Biochemist: The target is a pyridoxamine 5'-phosphate oxidase N-terminal domain-containing protein from an unclassified Methanothrix, possibly just one domain. The binder is a nanobody, and both chains are numbered sequentially.

Target: MTDDGKMYQFLNKEYISLETYKRSGKGVATPVWFVIDGDRIFIRSYANSGKVKRMRNNPNVRVAPSDALGRPHGLPIKGKAIRVDGDDEIHVSQLLYRKYGLMKMSFDLWGAIKQLDWAVFAIEI

Starting nanobody: DVQLQASGGGSVQAGGSLRLSCVASQNIFKFSVGGWYRQVPGSQRERVALIFFDFILYAGSVEGRFTISRDNAKNSIYLQMNNLKPEDSAVYYCRAQLVRSYWGQGTQVTVSS

Predicted structure:
Amino acid sequence: MTDDGKMYQFLNKEYISLETYKRSGKGVATPVWFVIDGDRIFIRSYANSGKVKRMRNNPNVRVAPSDALGRPHGLPIKGKAIRVDGDDEIHVSQLLYRKYGLMKMSFDLWGAIKQLDWAVFAIEI
Amino acid sequence: DVQLQASGGGSVQAGGSLRLSCVASQNIFKFSVGGWYRQVPGSQRERVALIFFDFILYAGSVEGRFTISRDNAKNSIYLQMNNLKPEDSAVYYCRAQLVRSYWGQGTQVTVSS
Repeated sequence: MTDDGKMYQFLNKEYISLETYKRSGKGVATPVWFVIDGDRIFIRSYANSGKVKRMRNNPNVRVAPSDALGRPHGLPIKGKAIRVDGDDEIHVSQLLYRKYGLMKMSFDLWGAIKQLDWAVFAIEI
Repeated sequence: DVQLQASGGGSVQAGGSLRLSCVASQNIFKFSVGGWYRQVPGSQRERVALIFFDFILYAGSVEGRFTISRDNAKNSIYLQMNNLKPEDSAVYYCRAQLVRSYWGQGTQVTVSS
């Protein structure tokens, strides 16, 4: 599978299933928002969520396109999660805003009101 | 990394006005939730005002007296505080939340009766 082939299944998709792993090796899959920029996938999640803790401990993940309920619509692909910061956070936030619009605005306001921070990861496949 | 610097605090008599400024080292307020918070010693930090695109939210205790604004060209948000009361005395902090939260160091506001 070429690098272009790996990314093709994620084009024009609303969600991915992101599988992260506990220390036991057990996988936990959840639907997440994502954007594509070049040959990288970016996701955002609450900074204190279980998936963020798991990715910090084990950056290996599996991703597949999915519906909003997390049901995969393709074969999972292995990836490596890398936390991003600074200028990449701004760029990814703009891309998420362009893709998800008012829904992202609503979550951003909710997070700010509840004083919940986010984290952004790049998924390299 | 993004740094915020709050300024404009000081001492005023009740009924007076102050204008707080918060400047960011990068153009972050355009796409982030900007806000002002305040804290007195021994109490929890409380939200005073938020600004996010065209949406603005005020705490009830300051609505009608305080105005939050944003100037993206200067990477700044402001808090115009009018008709100040002694209970507005606090350290005021600015915040920007895009992904993580960035906080200013704070600026003291003291309102004497």

Where is the site?

Structural biologist: It covers helical surfaces from target Asp87 to Ile113, a loop from Gln115 to Asp117, and a strand from Trp118 to Val120. All structures and binding effects here are computed, with no experimental test.

Biochemist: Take S101E/Y102G in CDR3. Ser101 hydrogen-bonds to target Asp117, and Tyr102 to target Glu89.

Structural biologist: A large predicted loss, with no reliable binding pose. Glutamate may be repelled by Asp117, while glycine gives up the tyrosine's hydroxyl.

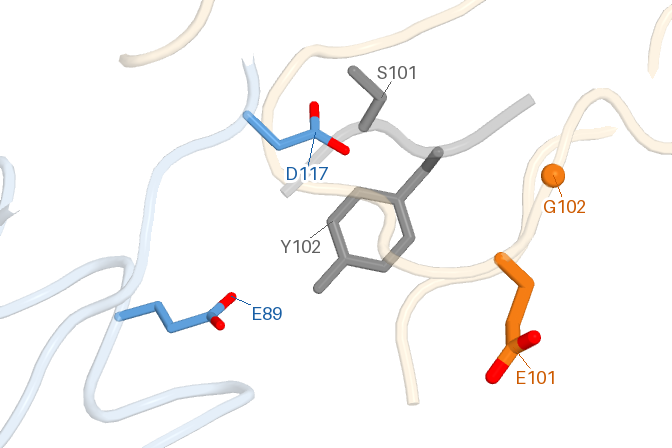
S101E/Y102G laid onto the parent's pose near Glu89 and Asp117, with old side chains gray, new ones orange and target residues blue. Throughout, dashed lines are the polar contacts of just the one model drawn; the discussion ignores those that don't recur across predictions.

Biochemist: And F52H/R100G? Phe52 in CDR2 rests against target Met105, Asp108 and Leu109; Arg100 forms a salt bridge with target Glu89.

Structural biologist: Predicted binding is essentially unchanged. His52 keeps those neighbors and hydrogen-bonds to target Tyr97, while Gly100 only grazes the surface. The salt bridge may be dispensable, or histidine may compensate.

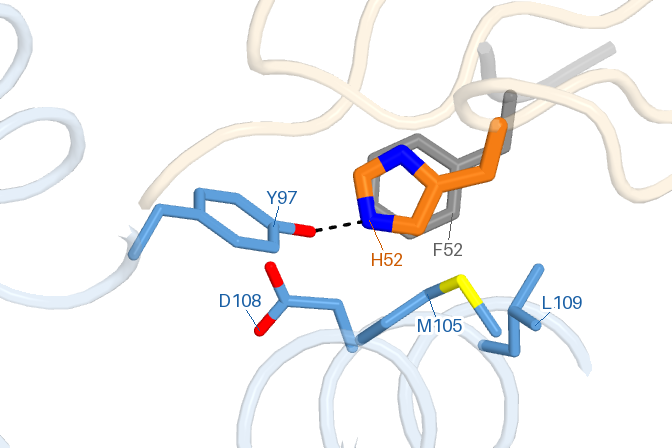
F52H beside target Tyr97, Met105, Asp108 and Leu109.

Biochemist: What about Q97I/V99R? Gln97 hydrogen-bonds to the backbone of target Ala112 and Leu116. Val99 nestles against target Glu89, Trp118, Ala119 and Val120, pairing its backbone with Trp118.

Structural biologist: The predicted loss is large, and the nanobody finds no convincing placement. Isoleucine's side chain cannot hydrogen-bond, and arginine may overfill valine's niche.

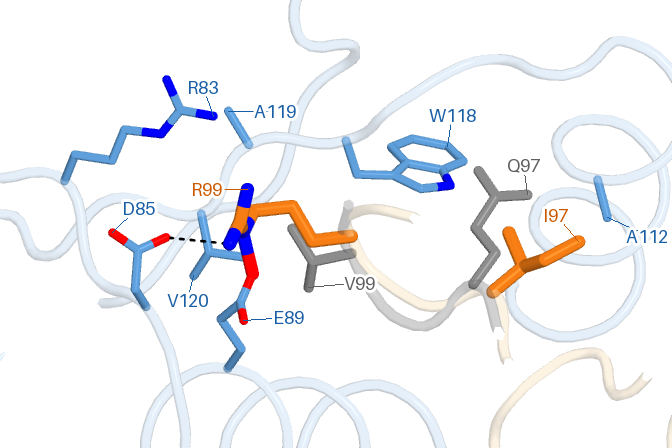
Q97I/V99R near target Glu89, Ala112, Trp118 and Val120.

Biochemist: In F31D/F53L, CDR1's Phe31 starts against target Gln94, and Phe53 against target Tyr97.

Structural biologist: That gives a predicted loss. Asp31 hydrogen-bonds to Gln94, Leu53 touches target Met105 instead of Tyr97, and binder Phe52 leaves target Leu109. Lost aromatic packing could explain it, but the mutations aren't separated.

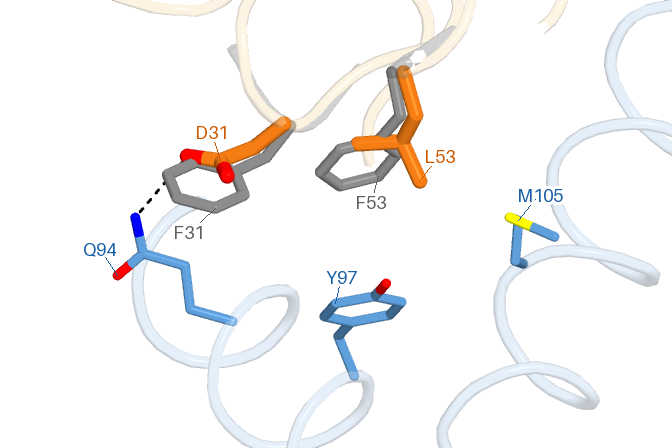
F31D/F53L with target Gln94, Tyr97 and Met105.

Biochemist: How does V33Q/V99Y fare? Val33 touches target Asp108 and Ala112, and Val99 lies along the target strand.

Structural biologist: It brings a large predicted loss and no dependable pose. Both valines become bigger and more polar, so either site could be crowded.

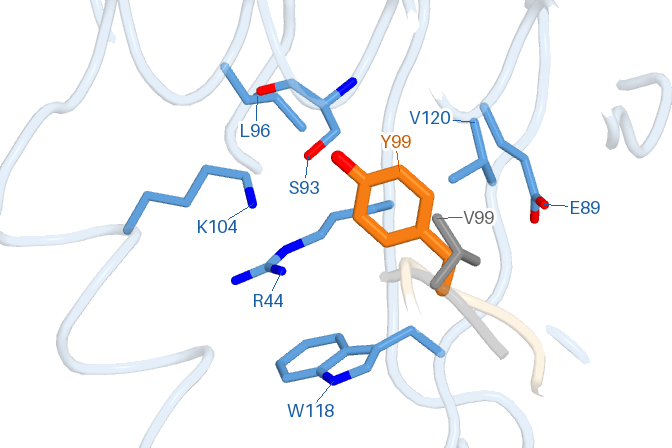
V99Y among target Glu89, Ser93, Trp118 and Val120.

Biochemist: And L98K/V99K? Leu98 contacts target Ile90 and Ser93, next to Val99's niche.

Structural biologist: Again the complex is unresolved, a large predicted loss. Burying lysines is probably costly, even near target Glu89. Each Val99 replacement comes with another mutation, but together they suggest a preference for something compact and nonpolar.

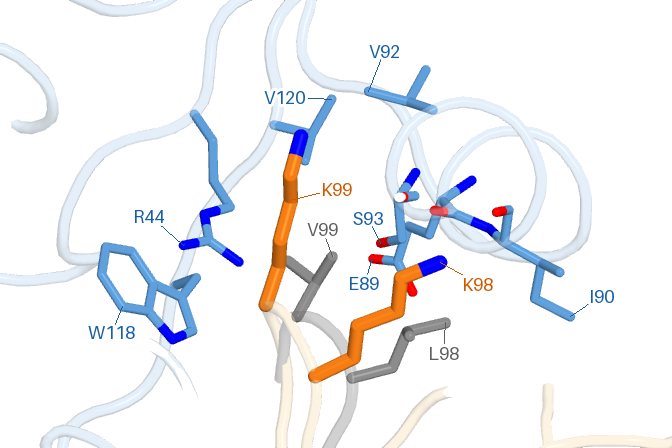
L98K/V99K laid onto the parent's pose near target Glu89, Ile90, Ser93 and Trp118.

Biochemist: F31W/R100G changes the ring against target Gln94 and the arginine paired with target Glu89.

Structural biologist: The result is a predicted loss, although Trp31 reaches both Gln94 and target Tyr97. Gly100 makes little contact. Since R100G is tolerated alongside F52H, tryptophan's bulk is a suspect, though unproven.

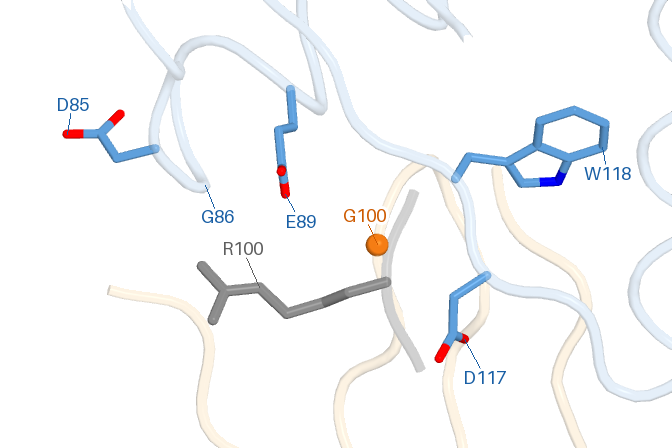
R100G near target Glu89, Asp117 and Trp118.

Biochemist: What of F52L/L98A? Phe52 lies on target Met105, Asp108 and Leu109, and Leu98 on target Ile90 and Ser93.

Structural biologist: A large predicted gain makes this variant the parent. Leu52 fits against target Tyr97, Met105 and Leu109, and Ala98 keeps Ile90. Binder Ile28 also reaches Ile90, Phe31 gains a backbone hydrogen bond with Ser93, and framework Tyr37 bonds to target Ala112's backbone. Smaller side chains may let the surfaces settle together, though neither mutation earns the credit alone.

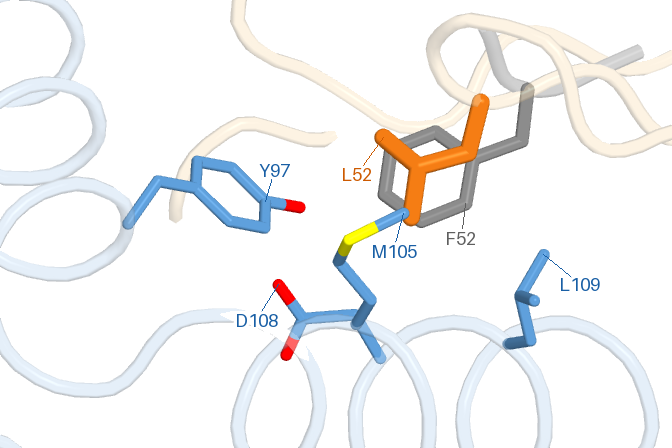
F52L with target Tyr97, Met105, Asp108 and Leu109.

Biochemist: On that parent, consider F55Y/Q97Y. Phe55 touches target Leu102 and Met105; Gln97 bonds to target Leu116's backbone and leans on Trp118.

Structural biologist: This one is a predicted loss. Tyr55 trades Leu102 for target Leu109. The binder's new Tyr97 keeps the Leu116 bond, bonds to Trp118, and touches target Asp108, Gly111 and Ala112. However, framework Tyr37 and Arg45 lose target Gln115, perhaps displaced by the added bulk.

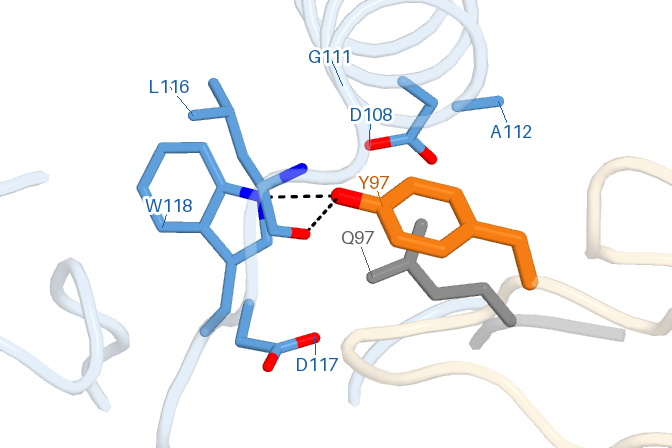
Q97Y among target Asp108, Gly111, Ala112, Leu116 and Trp118.

Biochemist: And L50R/R100Q? Leu50 sits against target Ala112, and Arg100 against target Glu89.

Structural biologist: No credible pose emerges, and the predicted loss is large. Position 100 tolerates glycine in an earlier variant, so I suspect the charge placed beside nonpolar Ala112.

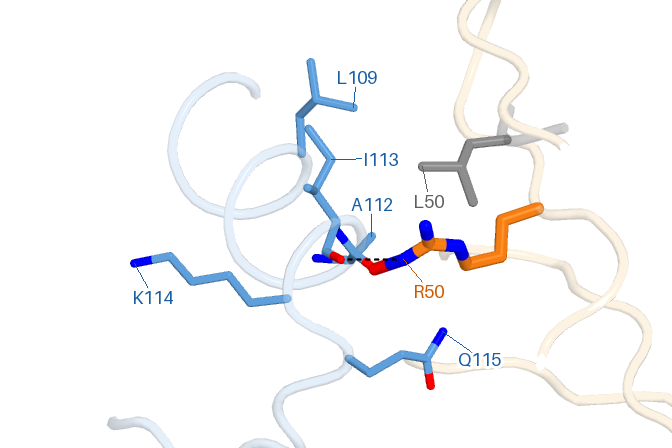
L50R near target Leu109, Ala112 and Ile113.

Biochemist: What does Q97R do alone, replacing the glutamine at target Leu116 and Trp118?

Structural biologist: It causes a large predicted loss. Arg97 bonds to the backbone of target Asp108 and Leu116 and touches Gly111, Ala112 and Trp118, yet the framework again loses target Gln115. A larger residue here seems to gain local contacts at its neighbors' expense.

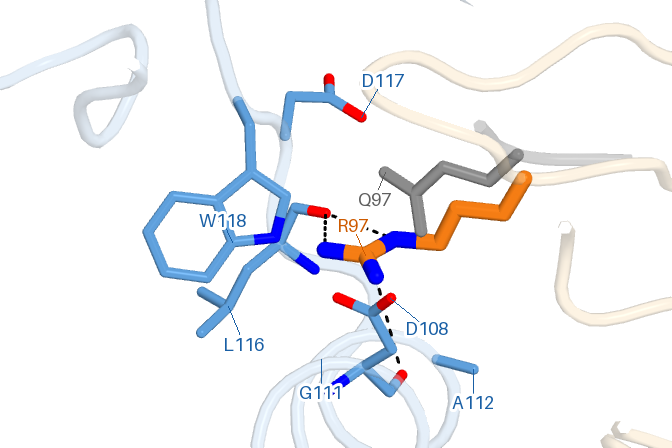
Q97R among target Asp108, Gly111, Ala112, Leu116 and Trp118.

Biochemist: And F53E? In this parent, Phe53 covers target Tyr97 and Met105.

Structural biologist: That single mutation yields a large predicted loss, leaving the pose uncertain. A carboxylate probably suits this hydrophobic patch poorly. With the earlier leucine variant, it hints that the ring matters.

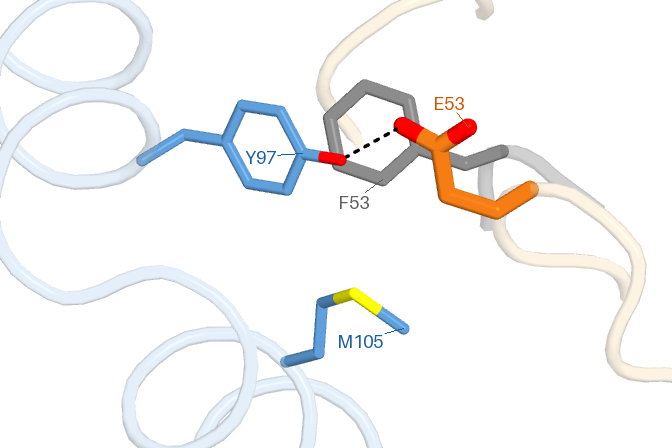
F53E beside target Tyr97 and Met105.

Biochemist: Take L52M/A98N. Leu52 meets target Tyr97, Met105 and Leu109, while Ala98 meets target Ile90.

Structural biologist: The pair produces a large predicted loss. Met52 drops Tyr97, and Asn98 exchanges Ile90 for a hydrogen bond to target Ser93. Binder Phe31 loses its bond to Ser93, and Arg45 its bonds to target Gln115. Enlarging position 98 may undo the close fit, though methionine could contribute.

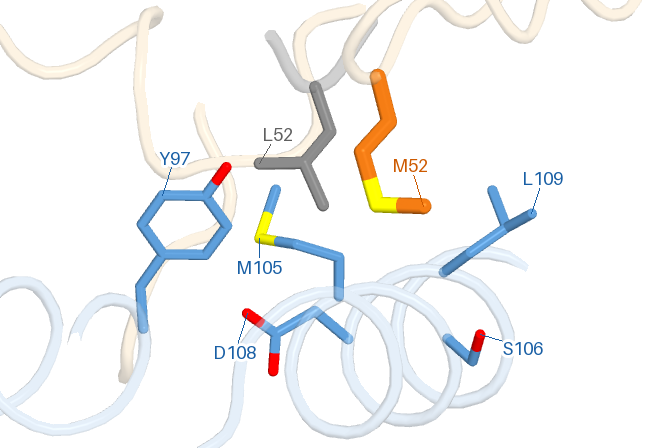
L52M near target Tyr97, Met105 and Leu109.

Biochemist: How about L50R/F55Y, where Leu50 contacts target Ala112 and Phe55 contacts target Leu102 and Met105?

Structural biologist: There is a large predicted loss, without a trustworthy pose. Both L50R variants behave this way, whereas the other F55Y variant stays docked, which points toward arginine without isolating it.

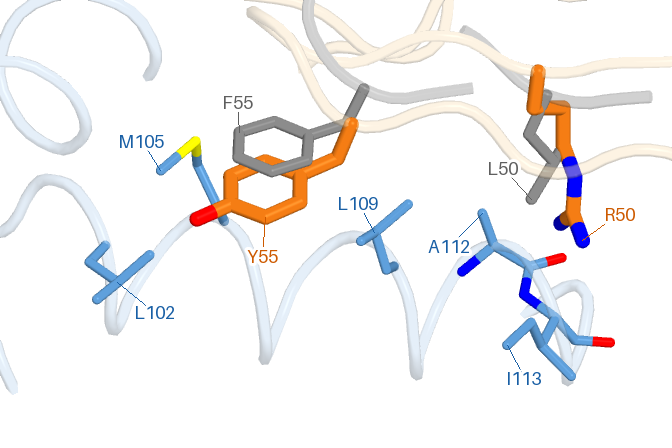
L50R/F55Y near target Leu102, Met105, Ala112 and Ile113.

Biochemist: And I28Q/L52Y? Ile28 touches target Ile90, and Leu52 spans target Tyr97, Met105 and Leu109.

Structural biologist: The prediction is roughly level, so the parent stays. Gln28 only brushes Ile90. Tyr52 leaves Tyr97, keeps the other two and hydrogen-bonds to target Asp108. Bonds elsewhere come and go, possibly balancing out, so position 52 seems able to hold a ring.

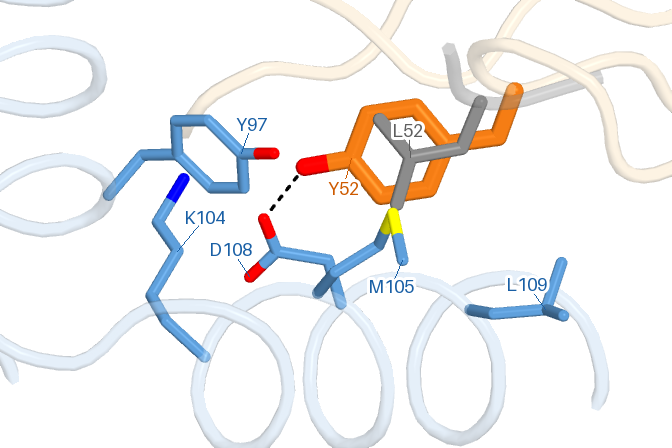
L52Y with target Tyr97, Met105, Asp108 and Leu109.

Biochemist: What about F31D by itself? Phe31 rests on target Gln94, with a backbone bond to target Ser93.

Structural biologist: It gives a predicted gain and is carried forward. Asp31 both touches and hydrogen-bonds to Gln94. Binder Ala98 gains a backbone bond with Ser93, and Arg95 bonds to target Ala112, though Tyr102 loses its bond to target Glu89. A small polar residue may suit Gln94 better. The earlier loss with F31D/F53L could therefore reflect F53L, or the different parent.

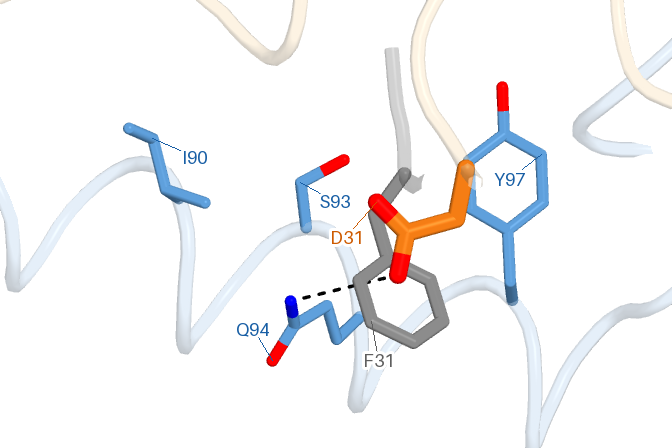
F31D near target Ile90, Ser93, Gln94 and Tyr97.

Biochemist: Then G34M/S101A. Gly34 has no persistent target contact, and Ser101 bonds to target Asp117 through backbone and side chain.

Structural biologist: With a predicted gain, this becomes the parent. Ala101 keeps just the backbone bond, and Met34 makes no lasting contact. Binder Asn27 now bonds to target Asp87, and Asp31 reaches target Tyr97 while losing its Gln94 hydrogen bond. These contacts don't clearly explain the gain.

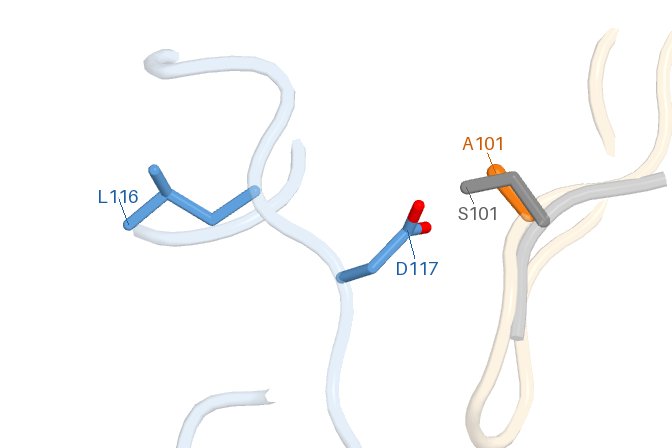
S101A beside target Leu116 and Asp117.

Biochemist: Which design is best overall?

Structural biologist: That variant, carrying F31D/G34M/F52L/L98A/S101A. It shows a large predicted gain over the start, with a confidently modeled interface.

Final nanobody: DVQLQASGGGSVQAGGSLRLSCVASQNIFKDSVMGWYRQVPGSQRERVALILFDFILYAGSVEGRFTISRDNAKNSIYLQMNNLKPEDSAVYYCRAQAVRAYWGQGTQVTVSS

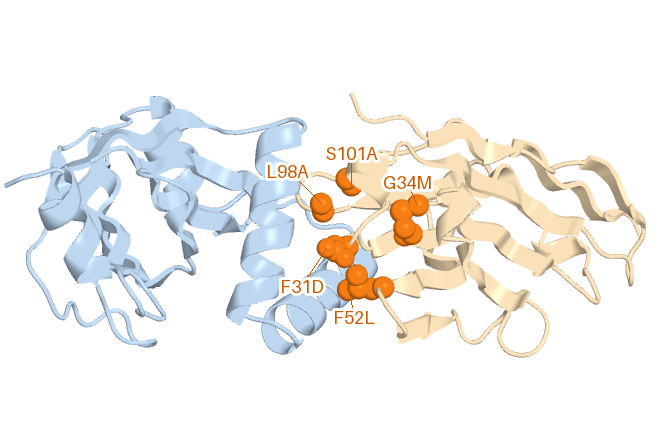
The final complex, with the target pale blue, the binder pale orange and side chains differing from the start as orange spheres.

Biochemist: So what does this target want from a binder?

Structural biologist: The predictions favor a close, largely nonpolar fit secured by backbone hydrogen bonds. In CDR3, that means compact Val99 against the target's Trp118 strand, small Ala98 by target Ile90, and Gln97 bonding to target Leu116. Alanine suffices at 101 for the backbone bond to target Asp117.

Around target Tyr97, Met105 and Leu109, they favor hydrophobic CDR2 residues, especially Phe53, with Leu52 fitting well at a more permissive position. Binder Leu50 and Val33 cover target Ala112, Asp31 suits target Gln94, and framework Tyr37 and Arg45 hold target Gln115.

They disfavor glutamate at binder position 53 and arginine at 97. Less certainly, since the evidence comes from paired mutations, they argue against charge at 50, 98, 99 or 101, and extra bulk at 97 to 99. Added contacts alone do not ensure a predicted gain.